# Shaping a nanobody against a bacterial acylphosphatase

The target is a bacterial acylphosphatase, a small enzyme that hydrolyzes acyl phosphates. The site spans several strands and a neighboring helix, and its surface mixes charged side chains, many of them acidic, with hydrophobic ones.

Target sequence: MQHVHLLVKGRVQGVGFRFSAQQKAKEFNITGWVRNRNDGSVEIEAEGQDEDMTSFIEAIKQGPSPYAKITDVDIDEASTLEGYKAFDIK

Starting binder, a nanobody of 118 residues: QVQLVESGGGMVQPGGSLRLSCAASGFTLSEYKMSWVRRAPGKGPEWVSTIYRRLPIKNYADSVKGRFTISRDNAKNTLYLQMNSLKPEDTALYYCAARLYREPNYHWGQGTQVTVSS

All structures and changes in binding here are computed, and none is confirmed by measurement. Numbering runs sequentially along each chain rather than by an antibody scheme. Target residues are marked as such, and all others belong to the binder. Each mutant is made from, and compared with, the best design so far, called the incumbent.

## R54K

Q: Is the binder predicted to be worse after R54K than the starting design is?

A: No, it is predicted to bind about the same, and Arg54 stays. In CDR2, Arg54 forms a salt bridge with target Asp50, rests against target Gln2 and hydrogen-bonds to the backbone of target Met1. Lysine keeps only the bond from its own backbone to target Glu77, which suggests that arginine's other contacts add little.

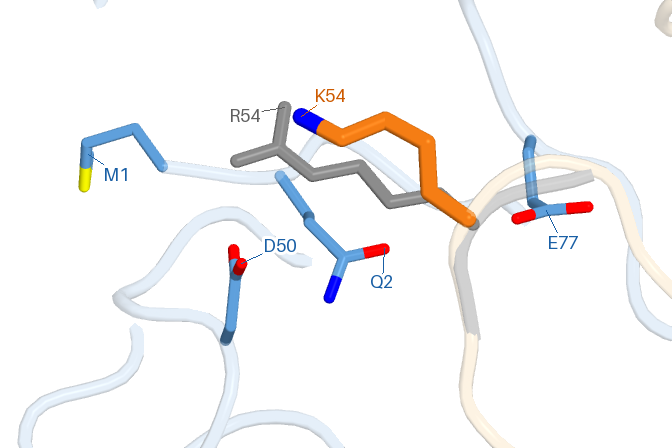
R54K near target Met1, Gln2, Asp50 and Glu77, with the old side chain gray, the new one orange and target residues blue. Throughout, dashed lines are the polar contacts of just the one model drawn; the text follows the consensus of the predictions, so the two can differ.

## R53L

Q: What does R53L do to the modelled interaction with the target?

A: Nothing notable; the predicted interaction holds, and the incumbent remains. Leucine preserves this CDR2 position's packing and backbone hydrogen bond with target Glu77. Arginine's bond to the backbone of target Ala78 disappears, as do Arg54's contacts with target Gln2 and Asp50, apparently at little net cost.

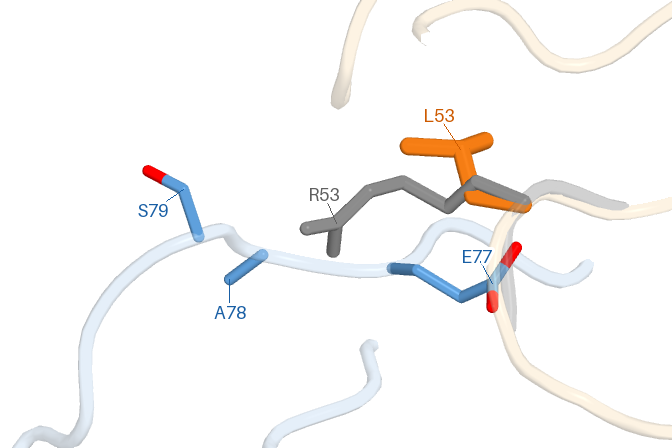
R53L beside target Glu77, Ala78 and Ser79.

## Y52E+R102N

Q: Does Y52E+R102N strengthen the binder's predicted hold?

A: No, predicted binding gets far weaker, and the pair is dropped. Tyr52 in CDR2 lies against target Ile75 and Glu77, while Arg102 in CDR3 touches target His5 and pairs with target Glu43. The mutant cannot be placed reliably. Adding an acid and removing a base plausibly suits this acidic surface poorly, but neither substitution can be blamed alone.

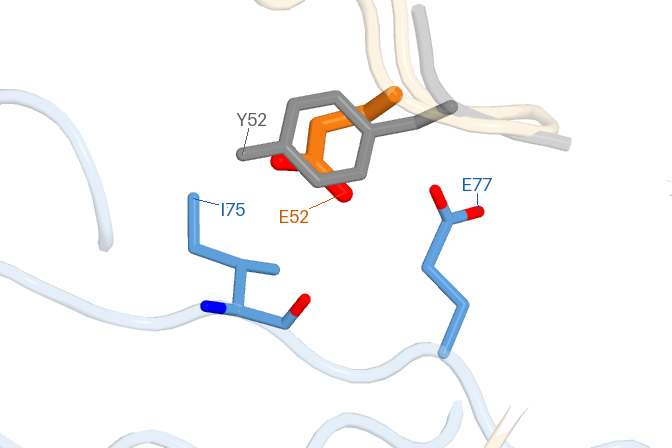
Y52E beside target Ile75 and Glu77.

## R53K

Q: Will R53K let the binder engage the target more strongly in the model?

A: Yes, it is predicted to engage more strongly, and this mutant becomes the incumbent. Lys53 keeps the existing contacts with target Glu77 and hydrogen-bonds to that residue's backbone, whereas arginine reaches the backbone of target Ala78. Arg102 also gains contact with target Asp76, but it does so with R53L too, so the redirected hydrogen bond is the likelier explanation.

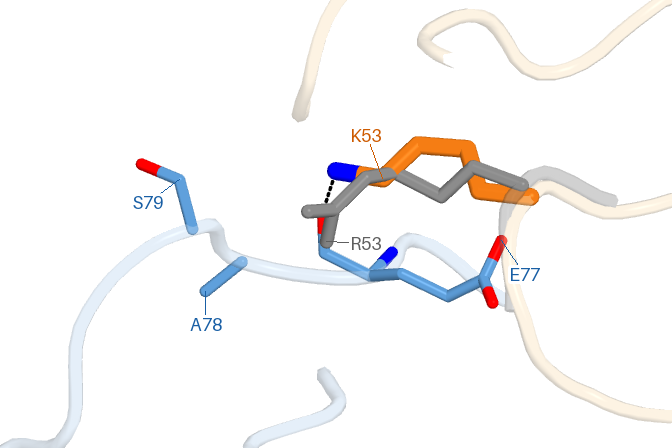
R53K beside target Glu77, Ala78 and Ser79.

## L55D

Q: Is the L55D mutant predicted to be the better binder here?

A: No, it is predicted to be far worse, and Leu55 stays. This CDR2 leucine nestles among target Gln2, Ile57 and Glu77, with its backbone bonded to the last. Aspartate yields no dependable binding geometry, probably because a charge is costly to bury between a hydrophobic side chain and another acid.

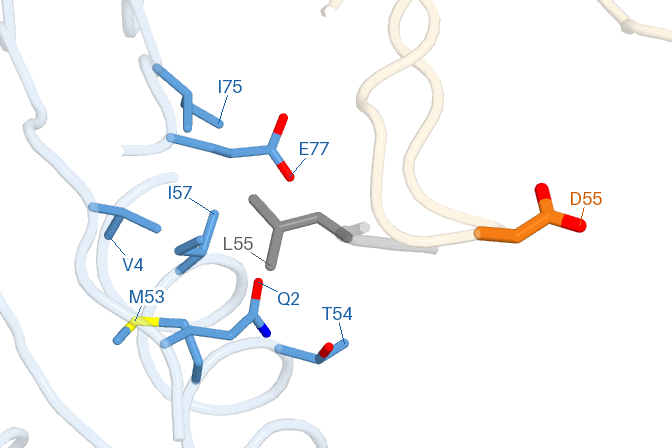
L55D laid onto the earlier design's pose, near target Gln2, Met53, Ile57 and Glu77.

## L55N+R102N

Q: How does L55N+R102N fare compared with the incumbent?

A: It fares far worse in the prediction and is set aside. The pair replaces both the leucine that meets target Ile57 and the arginine that pairs with target Glu43, and no trustworthy arrangement emerges. The modelled interface can therefore fail without an added acid, although each substitution's share is unknown.

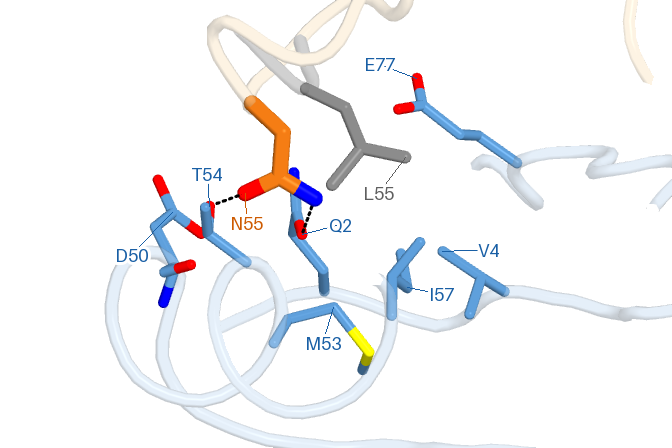
L55N among target Gln2, Val4, Met53, Ile57 and Glu77.

## R99N

Q: Is the binder expected to be worse after R99N than the incumbent is?

A: Yes, it is predicted to bind worse, so Arg99 remains. This CDR3 arginine forms a salt bridge with target Asp76, which the shorter, neutral asparagine only grazes. Nearby Tyr101 also loses its packing against target His5, Asp76 and Glu77, so the cost may extend along the loop.

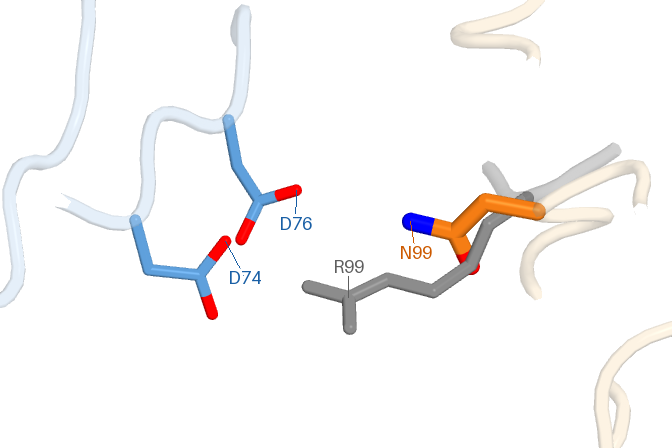
R99N beside target Asp74 and Asp76.

## K53Y+N59L

Q: What does K53Y+N59L do to the computed interaction?

A: It greatly loosens the predicted interaction, and neither substitution is kept. Tyr53 still lies against target Glu77, but trades lysine's bond to that residue's backbone for bonds to the backbones of target Ala78 and Ser79. Further along CDR2, Asn59 hydrogen-bonds to target Lys61, which nonpolar leucine hardly reaches. Either change, or both, could be responsible.

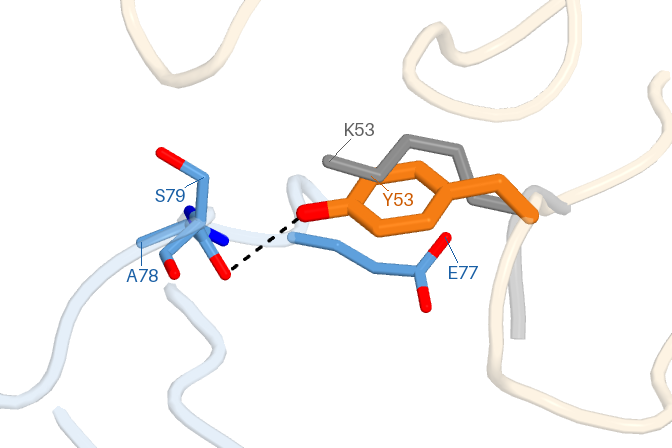
K53Y beside target Glu77, Ala78 and Ser79.

## I57M+N59D

Q: Does I57M+N59D strengthen the binder's modelled grip?

A: Yes, it strengthens predicted binding, and both substitutions enter the incumbent. The binder's Ile57 touches target Ile57 on the helix, and the longer, flexible methionine reaches target Thr54 as well. Asp59 turns the hydrogen bond with target Lys61 into a salt bridge. Broader packing and charge pairing may both help, though their effects are not separated here.

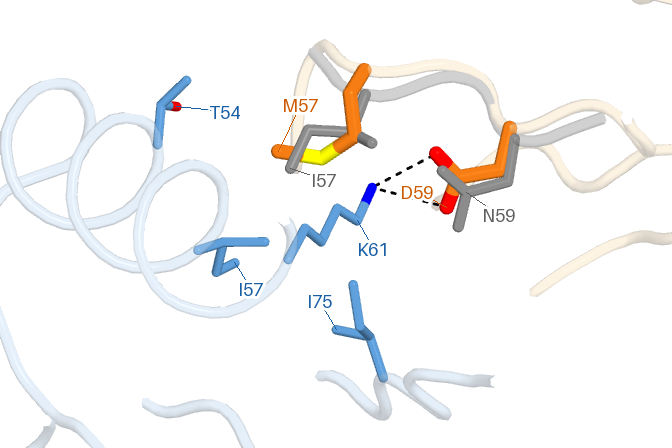
I57M+N59D beside target Thr54, Ile57, Lys61 and Ile75.

## R99N, with Met57 and Asp59 present

Q: Will R99N let this incumbent engage the target more strongly in the model?

A: No, it is predicted to engage less strongly, and the incumbent stands. Arg99 here pairs with target Asp74 and Asp76, while asparagine merely brushes the latter. Arg102 also slips away from target Asp76. Once again, asparagine at this position comes with a lost contact elsewhere in CDR3.

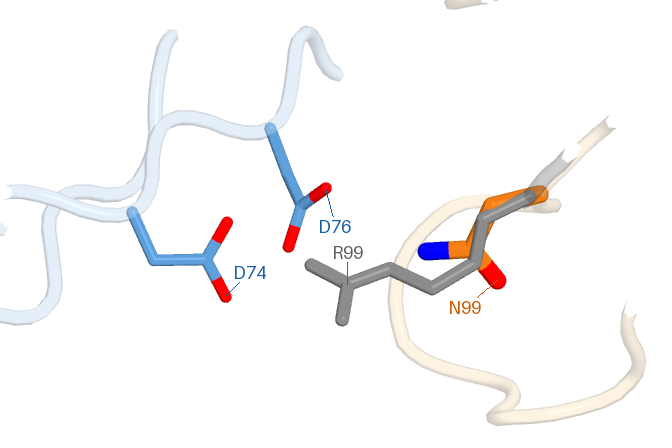
R99N near target Asp74 and Asp76.

## R99H

Q: Is the R99H mutant predicted to be the better binder?

A: Yes, it is predicted to be better, and His99 is carried forward. Histidine gives up the salt bridges to target Asp74 and Asp76 and makes no lasting target contact. Elsewhere, Pro56 settles against target Thr54, and Tyr101 loses a hydrogen bond to target Glu45. These contacts do not readily explain the gain, but the result suggests that lost salt bridges alone cannot account for R99N.

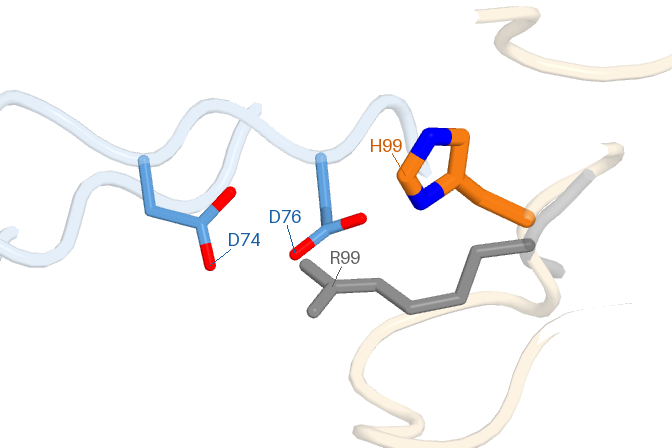
R99H beside target Asp74 and Asp76.

## L55D, with Met57, Asp59 and His99 present

Q: Briefly, how does L55D fare compared with this incumbent?

A: It fares far worse in the computation and is discarded. Leu55 sits against target Ile57 and Glu77, whereas the aspartate mutant again finds no convincing placement. The gains elsewhere apparently cannot offset a charge in this partly hydrophobic spot.

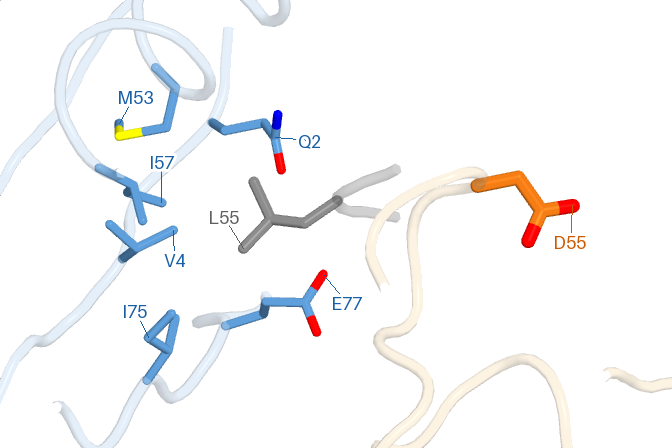
L55D laid onto the earlier design's pose, near target Val4, Met53, Ile57, Ile75 and Glu77.

## Y52N

Q: Is the binder predicted to be worse after Y52N than the incumbent is?

A: Yes, it is expected to bind far worse, and Tyr52 stays. The aromatic ring covers target Ile75 and Glu77, and the small amide of asparagine scarcely meets either. Because this substitution comes alone and adds no charge, it points to the ring's broad packing surface as what matters.

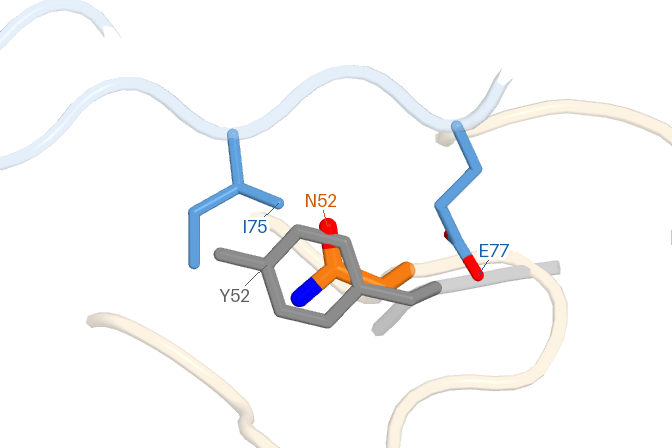
Y52N beside target Ile75 and Glu77.

## R102V

Q: What does R102V do to the modelled interaction?

A: It sharply loosens the predicted interaction, so Arg102 is retained. Arginine lies along target His5 and Asp76 and forms a salt bridge with target Glu43, despite the like charge of target Arg37 nearby. Short, branched valine makes no persistent contact, and Tyr101 loses its packing against target Asp76, Glu77 and Ala78. Arg102 may thus both anchor the loop and position its neighbor.

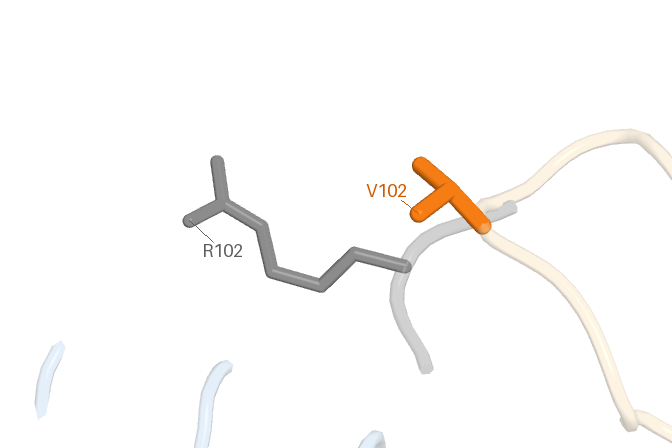
R102V, with the earlier binder laid onto the mutant's pose.

## M57A

Q: Does M57A strengthen the binder's computed hold on the target?

A: No, predicted binding gets much weaker, and Met57 stays. Methionine spans target Thr54 and Ile57, while alanine's methyl group keeps steady contact with neither. Pro56 also parts from target Thr54. The helix face seems to need a side chain with more reach.

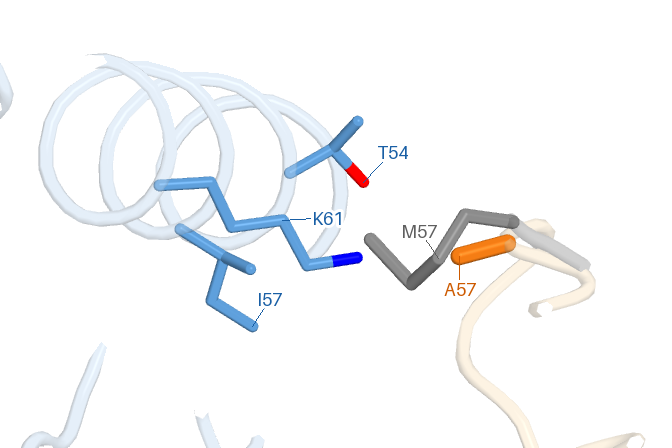
M57A beside target Thr54, Ile57 and Lys61.

## D59Y

Q: Will D59Y let the binder engage more strongly in the prediction?

A: No, it is expected to engage about as strongly, and the incumbent keeps Asp59. Tyrosine replaces the salt bridge to target Lys61 with packing against that lysine and a hydrogen bond to target Glu58. Pro56 loses touch with target Thr54. The new contacts plausibly make up for the old.

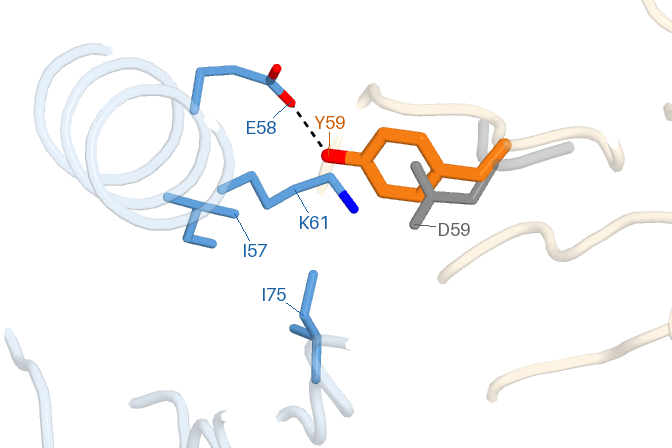
D59Y beside target Ile57, Glu58, Lys61 and Ile75.

## K53S+D59A

Q: Is the K53S+D59A mutant predicted to be the better binder?

A: No, it is predicted to be far worse, and the pair is rejected. Of lysine's contacts with target Glu77, Ser53 retains only the bond from its own backbone, while Ala59 loses the salt bridge to target Lys61. Among other shifts, Lys33 in CDR1 separates from target Asp74, and Tyr101 trades target Glu77 for target Glu45. Shortening either side chain could contribute.

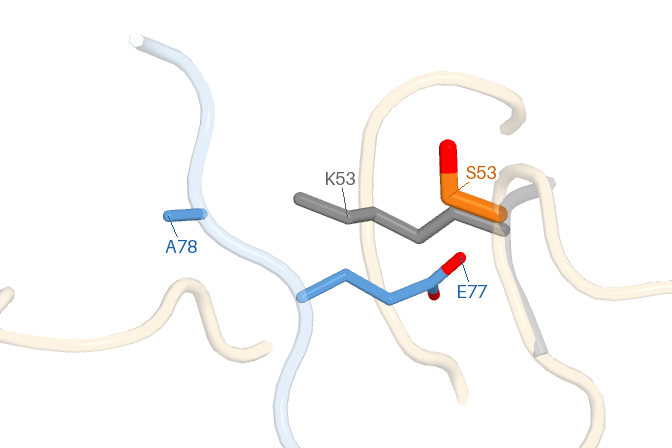
K53S beside target Glu77 and Ala78.

## R53K+I57M+N59D+R99H

The best design overall carries R53K+I57M+N59D+R99H. It is predicted to bind far better than the starting nanobody, and its interface is modelled with confidence.

Final sequence: QVQLVESGGGMVQPGGSLRLSCAASGFTLSEYKMSWVRRAPGKGPEWVSTIYKRLPMKDYADSVKGRFTISRDNAKNTLYLQMNSLKPEDTALYYCAAHLYREPNYHWGQGTQVTVSS

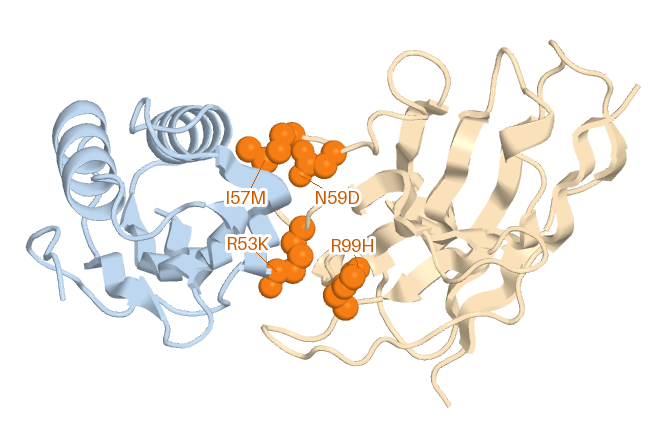
The whole final complex, with the target pale blue, the binder pale orange and side chains that differ from the start as orange spheres.

## What does this target want from a binder?

The predictions favor a well-packed CDR2: an aromatic ring at position 52 against target Ile75 and Glu77, leucine at 55 against target Ile57, and a long hydrophobic side chain such as methionine at 57 against the helix. Lysine is the best residue tried at 53, where it bonds to the backbone of target Glu77. Position 59 does comparably with aspartate or tyrosine, both of which engage target Lys61, and position 54 accepts arginine or lysine.

In CDR3, the predictions favor arginine at 102, reaching target Glu43, and histidine at 99, for reasons the contacts leave unclear. Tyr101 packs along the target strand, and Lys33 in CDR1 pairs with target Asp74 and Asp76, but neither is tested by substitution.

The predictions argue against aspartate at 55, asparagine at 99, and smaller side chains at 52, 57 or 102. They also caution against judging a design by its salt bridges alone, since those at 54, 59 and 99 can each be given up without predicted loss when the replacement suits the position.